Mutating a nanobody against a phosphomannose isomerase cupin domain

The target is the C-terminal cupin domain of a type II phosphomannose isomerase from the Parcubacteria group.

Target sequence: MEALEVRELPWGREEVLIKTDTVAVKLITVKPGQRNSLQRHARRAESWTILSDAGGTVHIDEAEMPAKEGAMFSVPVGALHRFTAPPDAEMKILEVWSGECDQNDIERLEDDYGRV

Starting nanobody, numbered sequentially along the chain: QVQLVESGGGSVQAGGSLRLSCAASGNISNFQLMGWFRQGPGKEREGVASILRLISHPYYTDSVKGRFTISQDNAKNTIYLQMNSLKPEDTAMYFCAGIPSGNWDFDDPESYDYWGRGTQVTVSS

This is the structural model for those sequences.
């Protein structure tokens, strides 16, 4: 499946595979030792399925969990969330959005790159 | 209302190959993850391989990496397990399983809601 759009980010990249008003599907690559912003969304939920086998962590509200290969995590609407790659390897995630798929629906609470 | 039906089991000598099929009686797109488990005599059921349906991404347990390949054919509502370089320790009842939704670990049988009745694979020395 070829990407419709590729976004390069300080912590990695996003490859958009599907985008409608109500569903988005993205392949996420996180650079070694990097993490996305701590964030939440008002009008969408997300799911994360771990594609890589190198570890890392997933943070959803108060829970911090190992990013085990082949595990799927649900991120409810409004939940604070972040994923962190292990220090020596990339992390790859299939991210699926459900609800109102609006790129501007984001609140960043912490960001290693100053984008808050 | 969805039924999973395995086929392709049988007997083969060590080093041989078999291909298992699992057909779904409903719409296979209802499953986010489908996979194979196996249970040998006196052993617990263990994961073998699973496929993330949306992007055809495979997962394998270490014992089968490099020897088994999971695949799918959405037009036939079917997943497959190609088993090469078979060993006597691969002898087991093989079960197809599926997860329609929810959180999961791909190799944890408690994550799977739907199960086939199994097909026997026997590998002789």
């Amino acid at each position: 499946m070829e990407a419709l759009e590729v976004r390069e980010l300080p912590w990695g990249r996003e490859e958009v595979l599907i985008k409608t008003d109500t569903v988005a599907v993205k392949l996420i690559t996180v650079k070694p030792g990097q993490r996305n912003s701590l964030q939440r969304h008002a009008r969408r939920a997300e799911s994360w399925t771990i594609l890589s086998d190198a570890g890392g962590t997933v943070h959803i509200d108060e829970a911090e969990m190992p990013a085990k290969e082949g595990a799927m995590f649900s991120v409810p609407v409004g939940a604070l969330h972040r994923f962190t790659a292990p220090p020596d390897a990339e992390m790859k995630i299939l991210e699926v959005w459900s609800g109102e798929c609006d790129q501007n629906d984001i609140e960043r609470l912490e960001d290693d790159y100053g984008r808050v | 209302q969805v039924q999973l039906v395995e086929s392709g089991g049988g007997s083969v000598q060590a080093g041989g190959s078999l291909r298992l099929s699992c057909a779904a009686s409903g719409n296979i797109s209802n499953f986010q993850l489908m996979g194979w488990f196996r249970q040998g005599p006196g052993k617990e059921r263990e994961g073998v391989a699973s496929i993330l349906r949306l992007i055809s991404h495979p997962y394998y347990t270490d014992s089968v990496k490099g020897r088994f390949t999971i695949s799918q054919d959405n037009a036939k509502n079917t997943i497959y397990l190609q088993m090469n370089s078979l060993k006597p320790e691969d002898t087991a009842m093989y079960f197809c399983a599926g997860i329609p939704s929810g959180n999961w670990d791909f190799d944890d049988p408690e994550s799977y809601d739907y199960w086939g009745r199994g097909t026997q694979v026997t590998v002789s020395s």

Every structure and every effect on binding here is a computed prediction, not a measurement.

Candidate 1. Q: Does I99V make the nanobody a weaker predicted binder? A: No, predicted binding is essentially unchanged. Neither isoleucine nor the smaller valine keeps a steady contact with the target from this CDR3 position, so there is probably little to lose. The starting nanobody remains the working design.

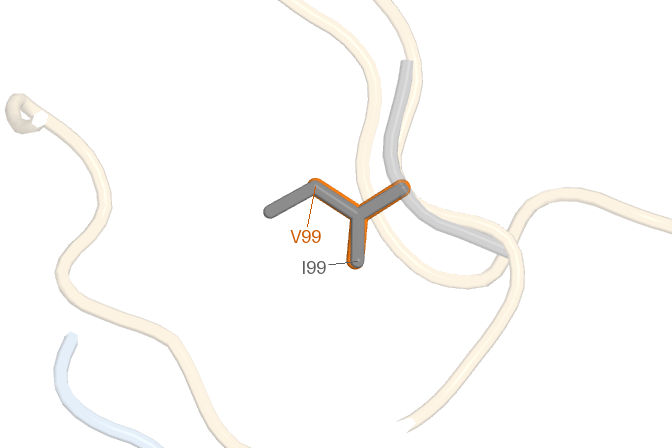
The I99V site, with no target residue near enough to draw; close-ups show old side chains in gray, new ones in orange and target residues in blue. Only one of the repeated predictions is pictured each time, with dashes for its possible hydrogen bonds; the discussion ignores those that don't recur across predictions.

Candidate 2. Q: With N103Y and F106S in CDR3, is modelled binding tightened or loosened? A: Seemingly neither. Position 103 trades hydrogen bonds with target S74 for packing against target M72. S106 loses contact with target E69 but keeps the backbone hydrogen bond to G70. Elsewhere, binder L52 leaves target T49, while binder D105 gains a salt bridge to target K68. Gains and losses may cancel, and neither mutation is kept.

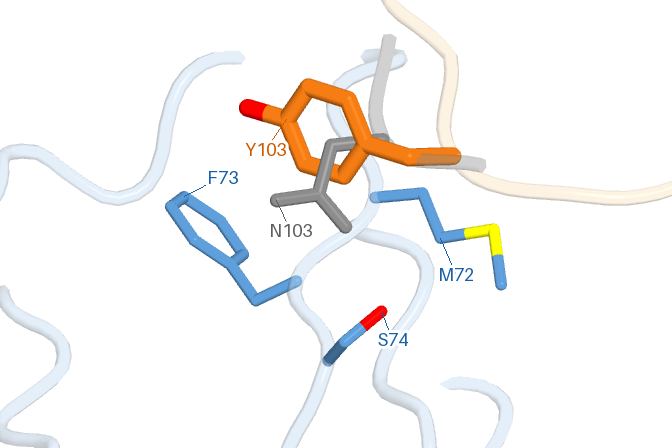
N103Y beside target M72, F73 and S74.

Candidate 3. Q: Would F106W strengthen the predicted grip on the target? A: Yes, it is predicted to strengthen binding. Tryptophan preserves this CDR3 position's packing and backbone hydrogen bond with target G70, but gives up the contact with E69. A larger ring might cover the small glycine better, though the contacts alone do not explain the gain. F106W enters the working design.

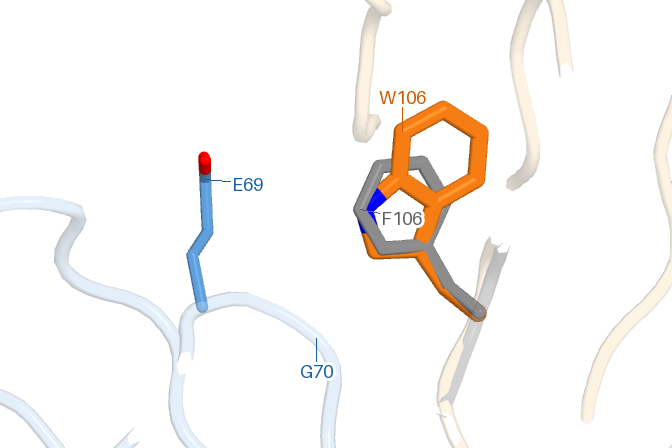
F106W with target E69 and G70.

Candidate 4. Q: In which direction do W104F and D113A, both in CDR3, shift predicted affinity? A: Upward; computed affinity rises. Phenylalanine lacks tryptophan's ring NH, and the hydrogen bond to the backbone of target G70 disappears, as does packing against A71. The smaller ring instead rests against target T49 and G70, while the packing and backbone hydrogen bond with M72 persist. Position 113 has no lasting target contact before or after. Both mutations are kept, and neither can be credited alone.

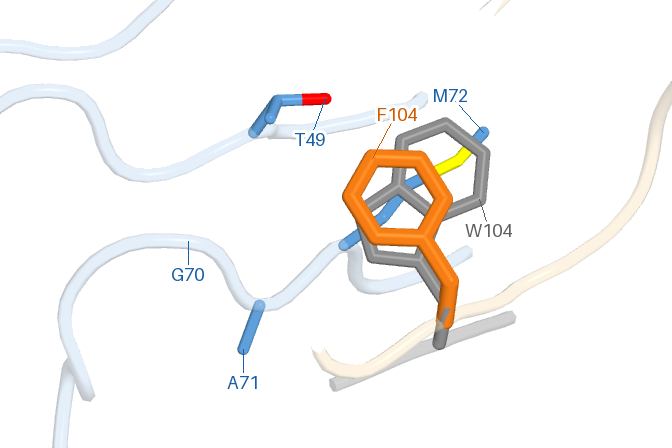
W104F among target T49, G70, A71 and M72.

Candidate 5. Q: Do L54N and N103S make the nanobody a weaker predicted binder? A: Yes, predicted binding is far weaker. In the working design, CDR2's L54 lies against target V25, and CDR3's N103 hydrogen bonds to target S74. The candidate cannot be placed reliably on the target, so its new contacts are unknown. Putting a polar amide beside a greasy valine is a plausible cost, but the two effects cannot be separated. Both mutations are dropped.

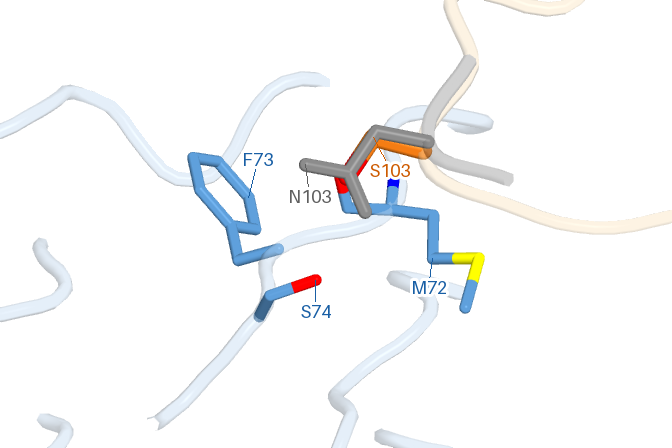
N103S, laid onto the working design's pose, with target M72, F73 and S74.

Candidate 6. Q: With F104V and D105R in CDR3, is modelled binding tightened or loosened? A: Greatly loosened, by the look of the prediction. V104 still touches target M72 but loses the backbone hydrogen bond to it and the packing against T49 and G70. Where D105 only grazes the target, R105 leans on A71 and brings a positive charge near the target's positive K68. Binder W106 also loses its hold on target G70, and binder D107 its salt bridge to K68. Lost bulk and charge repulsion may together unseat the loop. Neither mutation is kept.

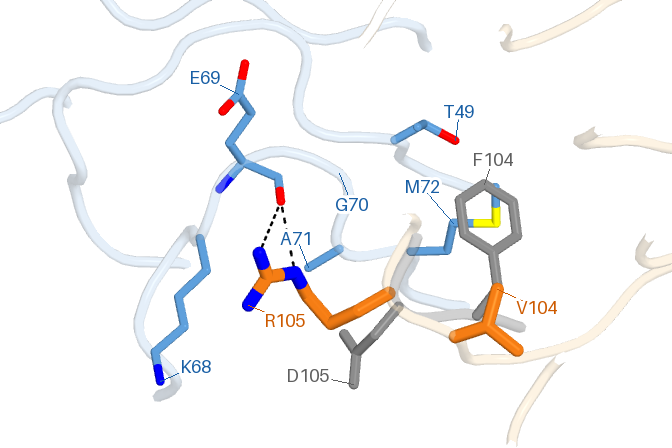
F104V and D105R with target T49 and the stretch from K68 to M72.

Candidate 7. Q: Would R53L and N103P strengthen the predicted grip? A: Yes, modelled binding is stronger. CDR2 position 53 makes no steady target contact with either side chain. In CDR3, P103 gives up the hydrogen bond to target S74 and only brushes S74 and M72, while binder F104 stops packing against target G70. These losses do not explain the gain. Proline may stiffen the loop in a useful shape, or removing the arginine may help indirectly. Both mutations join the working design.

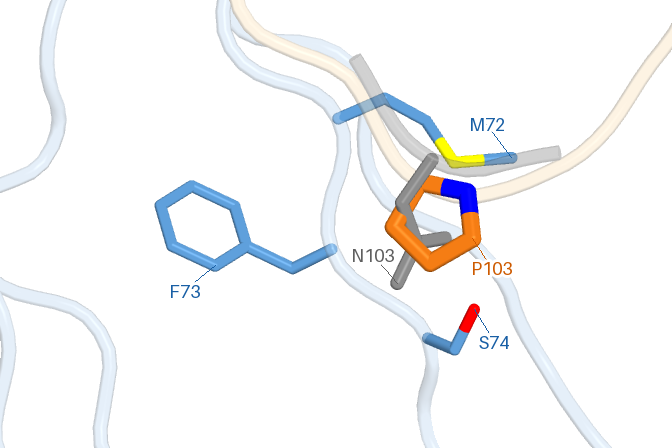
N103P beside target M72, F73 and S74.

Candidate 8. Q: In which direction does G102T shift predicted affinity? A: Downward; affinity is expected to drop. Both residues merely skim target M72, so the contacts offer no explanation. Glycine allows backbone shapes that branched threonine resists, and CDR3 may need that freedom next to P103. The working design keeps G102.

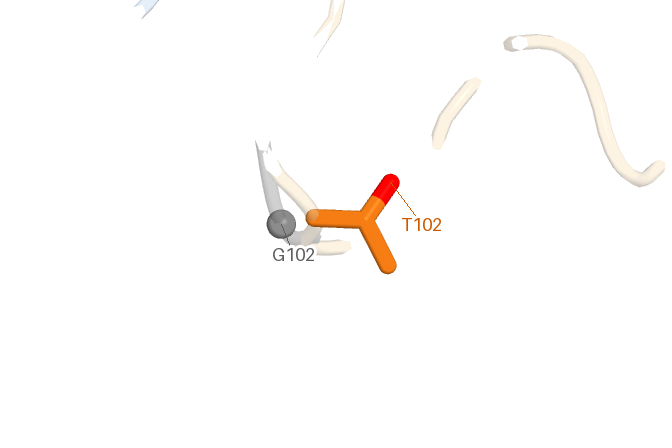
The G102T site, with no target residue near enough to draw.

Candidate 9. Q: Does D105I make the nanobody a weaker predicted binder? A: No, computed binding is about the same. Like aspartate, isoleucine at this CDR3 position only grazes target K68, G70 and A71. The salt bridge from binder D107 to target K68 disappears without evident cost, suggesting that it is dispensable. The mutation is not carried forward.

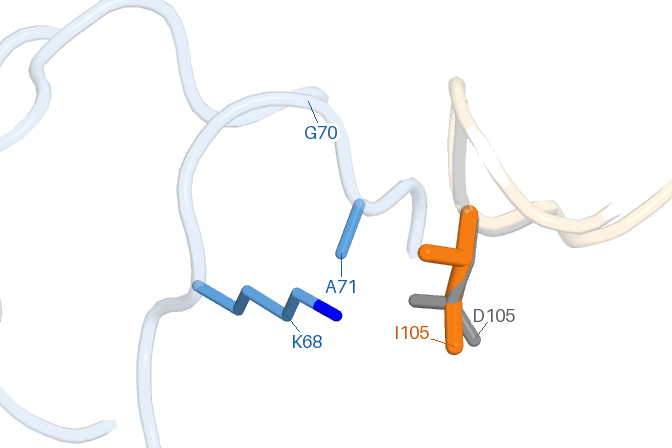
D105I near target K68, G70 and A71.

Candidate 10. Q: With D107S, is modelled binding tightened or loosened? A: Apparently neither. Uncharged serine cannot maintain this CDR3 position's salt bridge to target K68, but binder D105 now packs against that lysine and pairs with its charge. One aspartate seems able to stand in for the other. The working design retains D107.

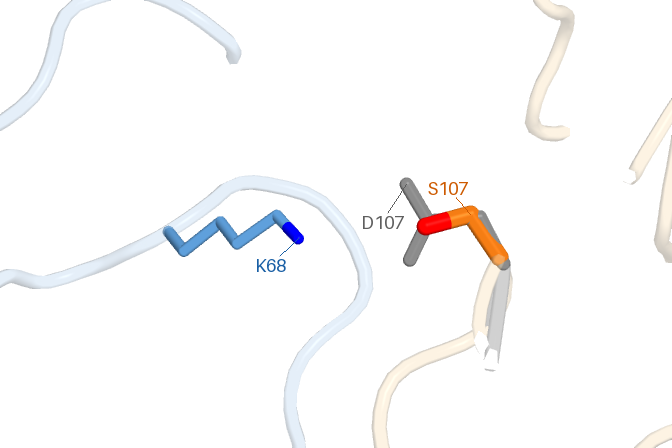
D107S with target K68.

Candidate 11. Q: Would Q32N and D108E strengthen the predicted grip? A: No, predicted binding stays roughly where it is. CDR1 position 32 has only glancing contact with target M72 as either amide, and CDR3 position 108 has no steady contact as either acid. Both mutations preserve side-chain chemistry at marginal sites, which probably explains the result. Neither is kept.

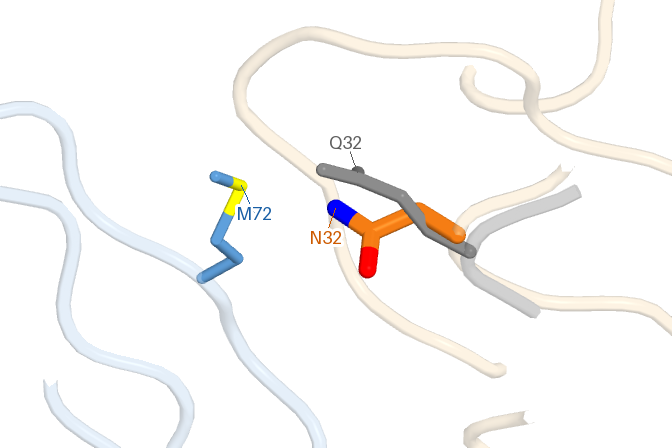
Q32N near target M72.

Candidate 12. Q: In which direction does Q32N alone shift predicted affinity? A: Neither direction; affinity is expected to hold steady. The shorter amide skims target M72 much as glutamine does. Set beside candidate 11, this suggests that D108E is also close to neutral. The working design stays as it is.

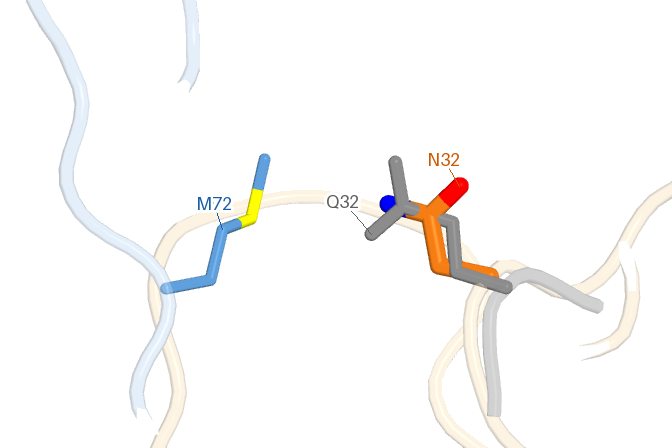
The single mutation Q32N with target M72.

Candidate 13. Q: Do L54T and Y59H in CDR2 make the nanobody a weaker predicted binder? A: Yes, much weaker in the prediction. In the working design, L54 meets target V25, while Y59 hydrogen bonds to the backbone of target I50 and lies against E69 and G70. No dependable bound arrangement emerges for the candidate. Threonine offers less hydrophobic surface, and histidine probably cannot match the reach of tyrosine's hydroxyl. Either could be responsible, and both are discarded.

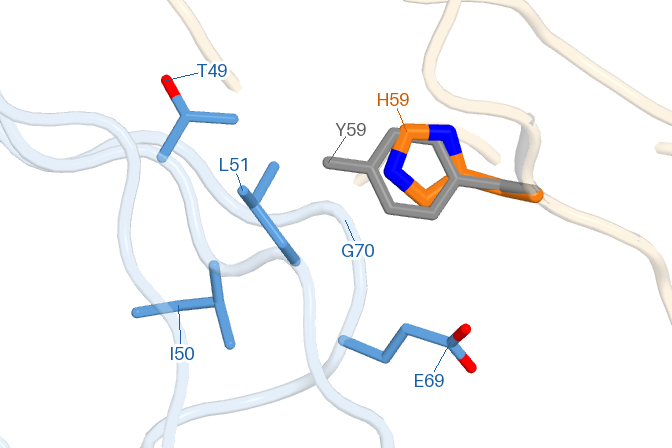
Y59H, laid onto the working design's pose, with target T49, I50, L51, E69 and G70.

Candidate 14. Q: With G102N and F104D in CDR3, is modelled binding tightened or loosened? A: Sharply loosened, according to the prediction. G102 only brushes target M72, whereas F104 packs against target T49 and M72 and pairs its backbone with the latter. The candidate's position on the target is too uncertain to give new contacts. Burying a charge in place of the ring is probably costly, but candidate 8 suggests that losing the glycine may hurt too. Neither mutation is kept.

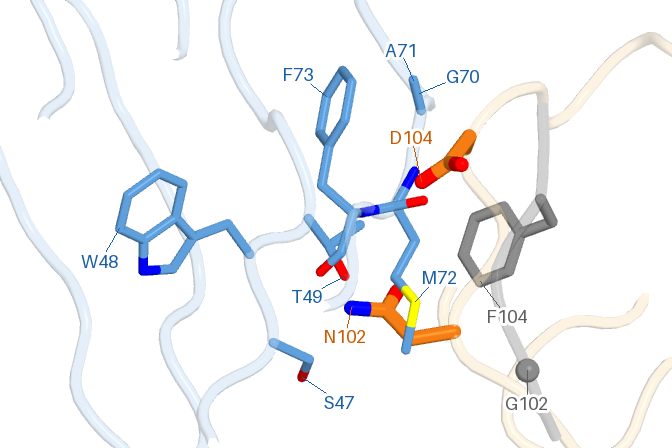
F104D and G102N, laid onto the working design's pose, with target S47 to T49 and G70 to F73.

Candidate 15. Q: Would Y59N in CDR2 and D105S in CDR3 strengthen the predicted grip? A: No, the modelled grip is far weaker, and no reliable complex emerges. Asparagine is probably too short to reproduce tyrosine's hydrogen bond to target I50 and its packing against E69 and G70. Binder D105 scarcely meets the target and tolerates isoleucine, making Y59N the likelier cause, though it is not tested alone. The working design is unchanged.

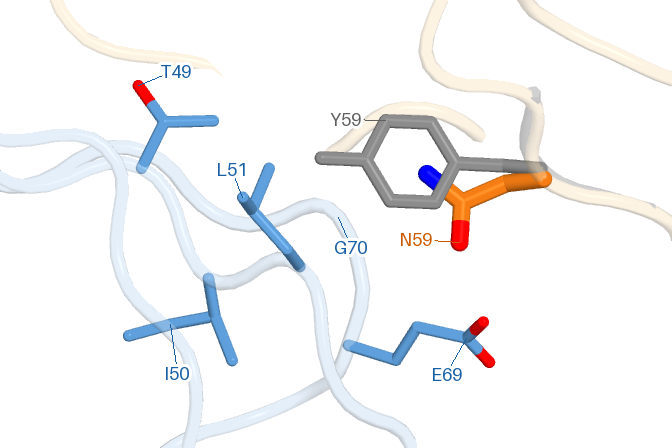
Y59N, laid onto the working design's pose, with target T49, I50, L51, E69 and G70.

Candidate 16. Q: In which direction does F104W shift predicted affinity? A: Neither direction; computed affinity is about the same. Restoring tryptophan in CDR3 exchanges packing against target T49 for A71 and preserves the packing and backbone hydrogen bond with M72. Either aromatic ring seems to serve in this background, which cautions against crediting candidate 4's gain to W104F alone. F104 stays.

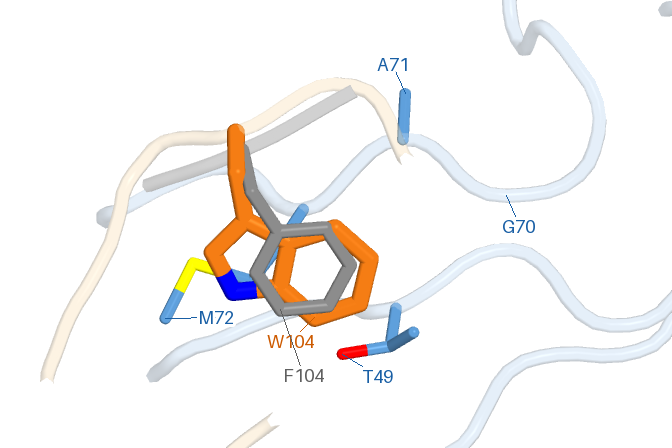
F104W among target T49, G70, A71 and M72.

The best design overall is candidate 7, carrying R53L, N103P, W104F, F106W and D113A. It is predicted to bind far better than the starting nanobody, with a confidently modelled interface.

Final sequence: QVQLVESGGGSVQAGGSLRLSCAASGNISNFQLMGWFRQGPGKEREGVASILLLISHPYYTDSVKGRFTISQDNAKNTIYLQMNSLKPEDTAMYFCAGIPSGPFDWDDPESYAYWGRGTQVTVSS

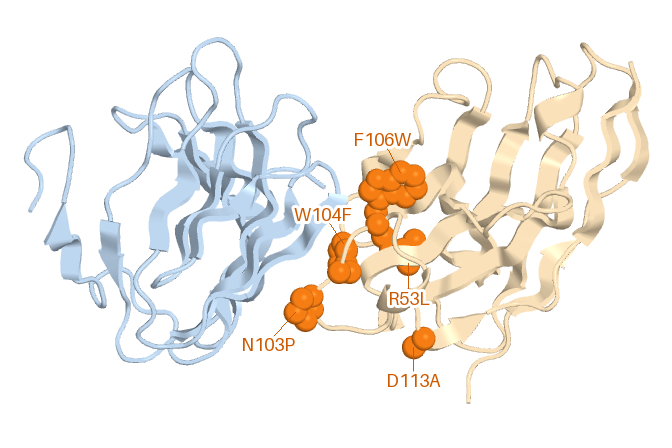
The whole final complex, with the target pale blue, the binder pale orange and the side chains that differ from the start as orange spheres.

What the predictions favor against this target is hydrophobic packing combined with hydrogen bonds to its backbone. In CDR2, the binder's aliphatic L52, L54 and I55 cover target V25, T49, L51 and L94, while its H57 and Y59 bond to the backbone of target L51 and I50, respectively. Leucine at 54 and tyrosine at 59 look worth preserving, although the evidence comes only from paired mutations.

In CDR3, the predictions favor an aromatic ring at 104 and tryptophan at 106, with their backbones paired to target M72 and G70. They also favor glycine at 102, and proline at 103 together with leucine at CDR2 position 53. An aspartate near target K68 suits its charge, but the salt bridge appears optional. Conservative mutations at binder positions 32, 99 and 108 make little predicted difference. The choices to avoid are those found in the most damaging pairs: smaller polar residues at 54 or 59, a small or charged residue at 104, and a positive charge beside target K68.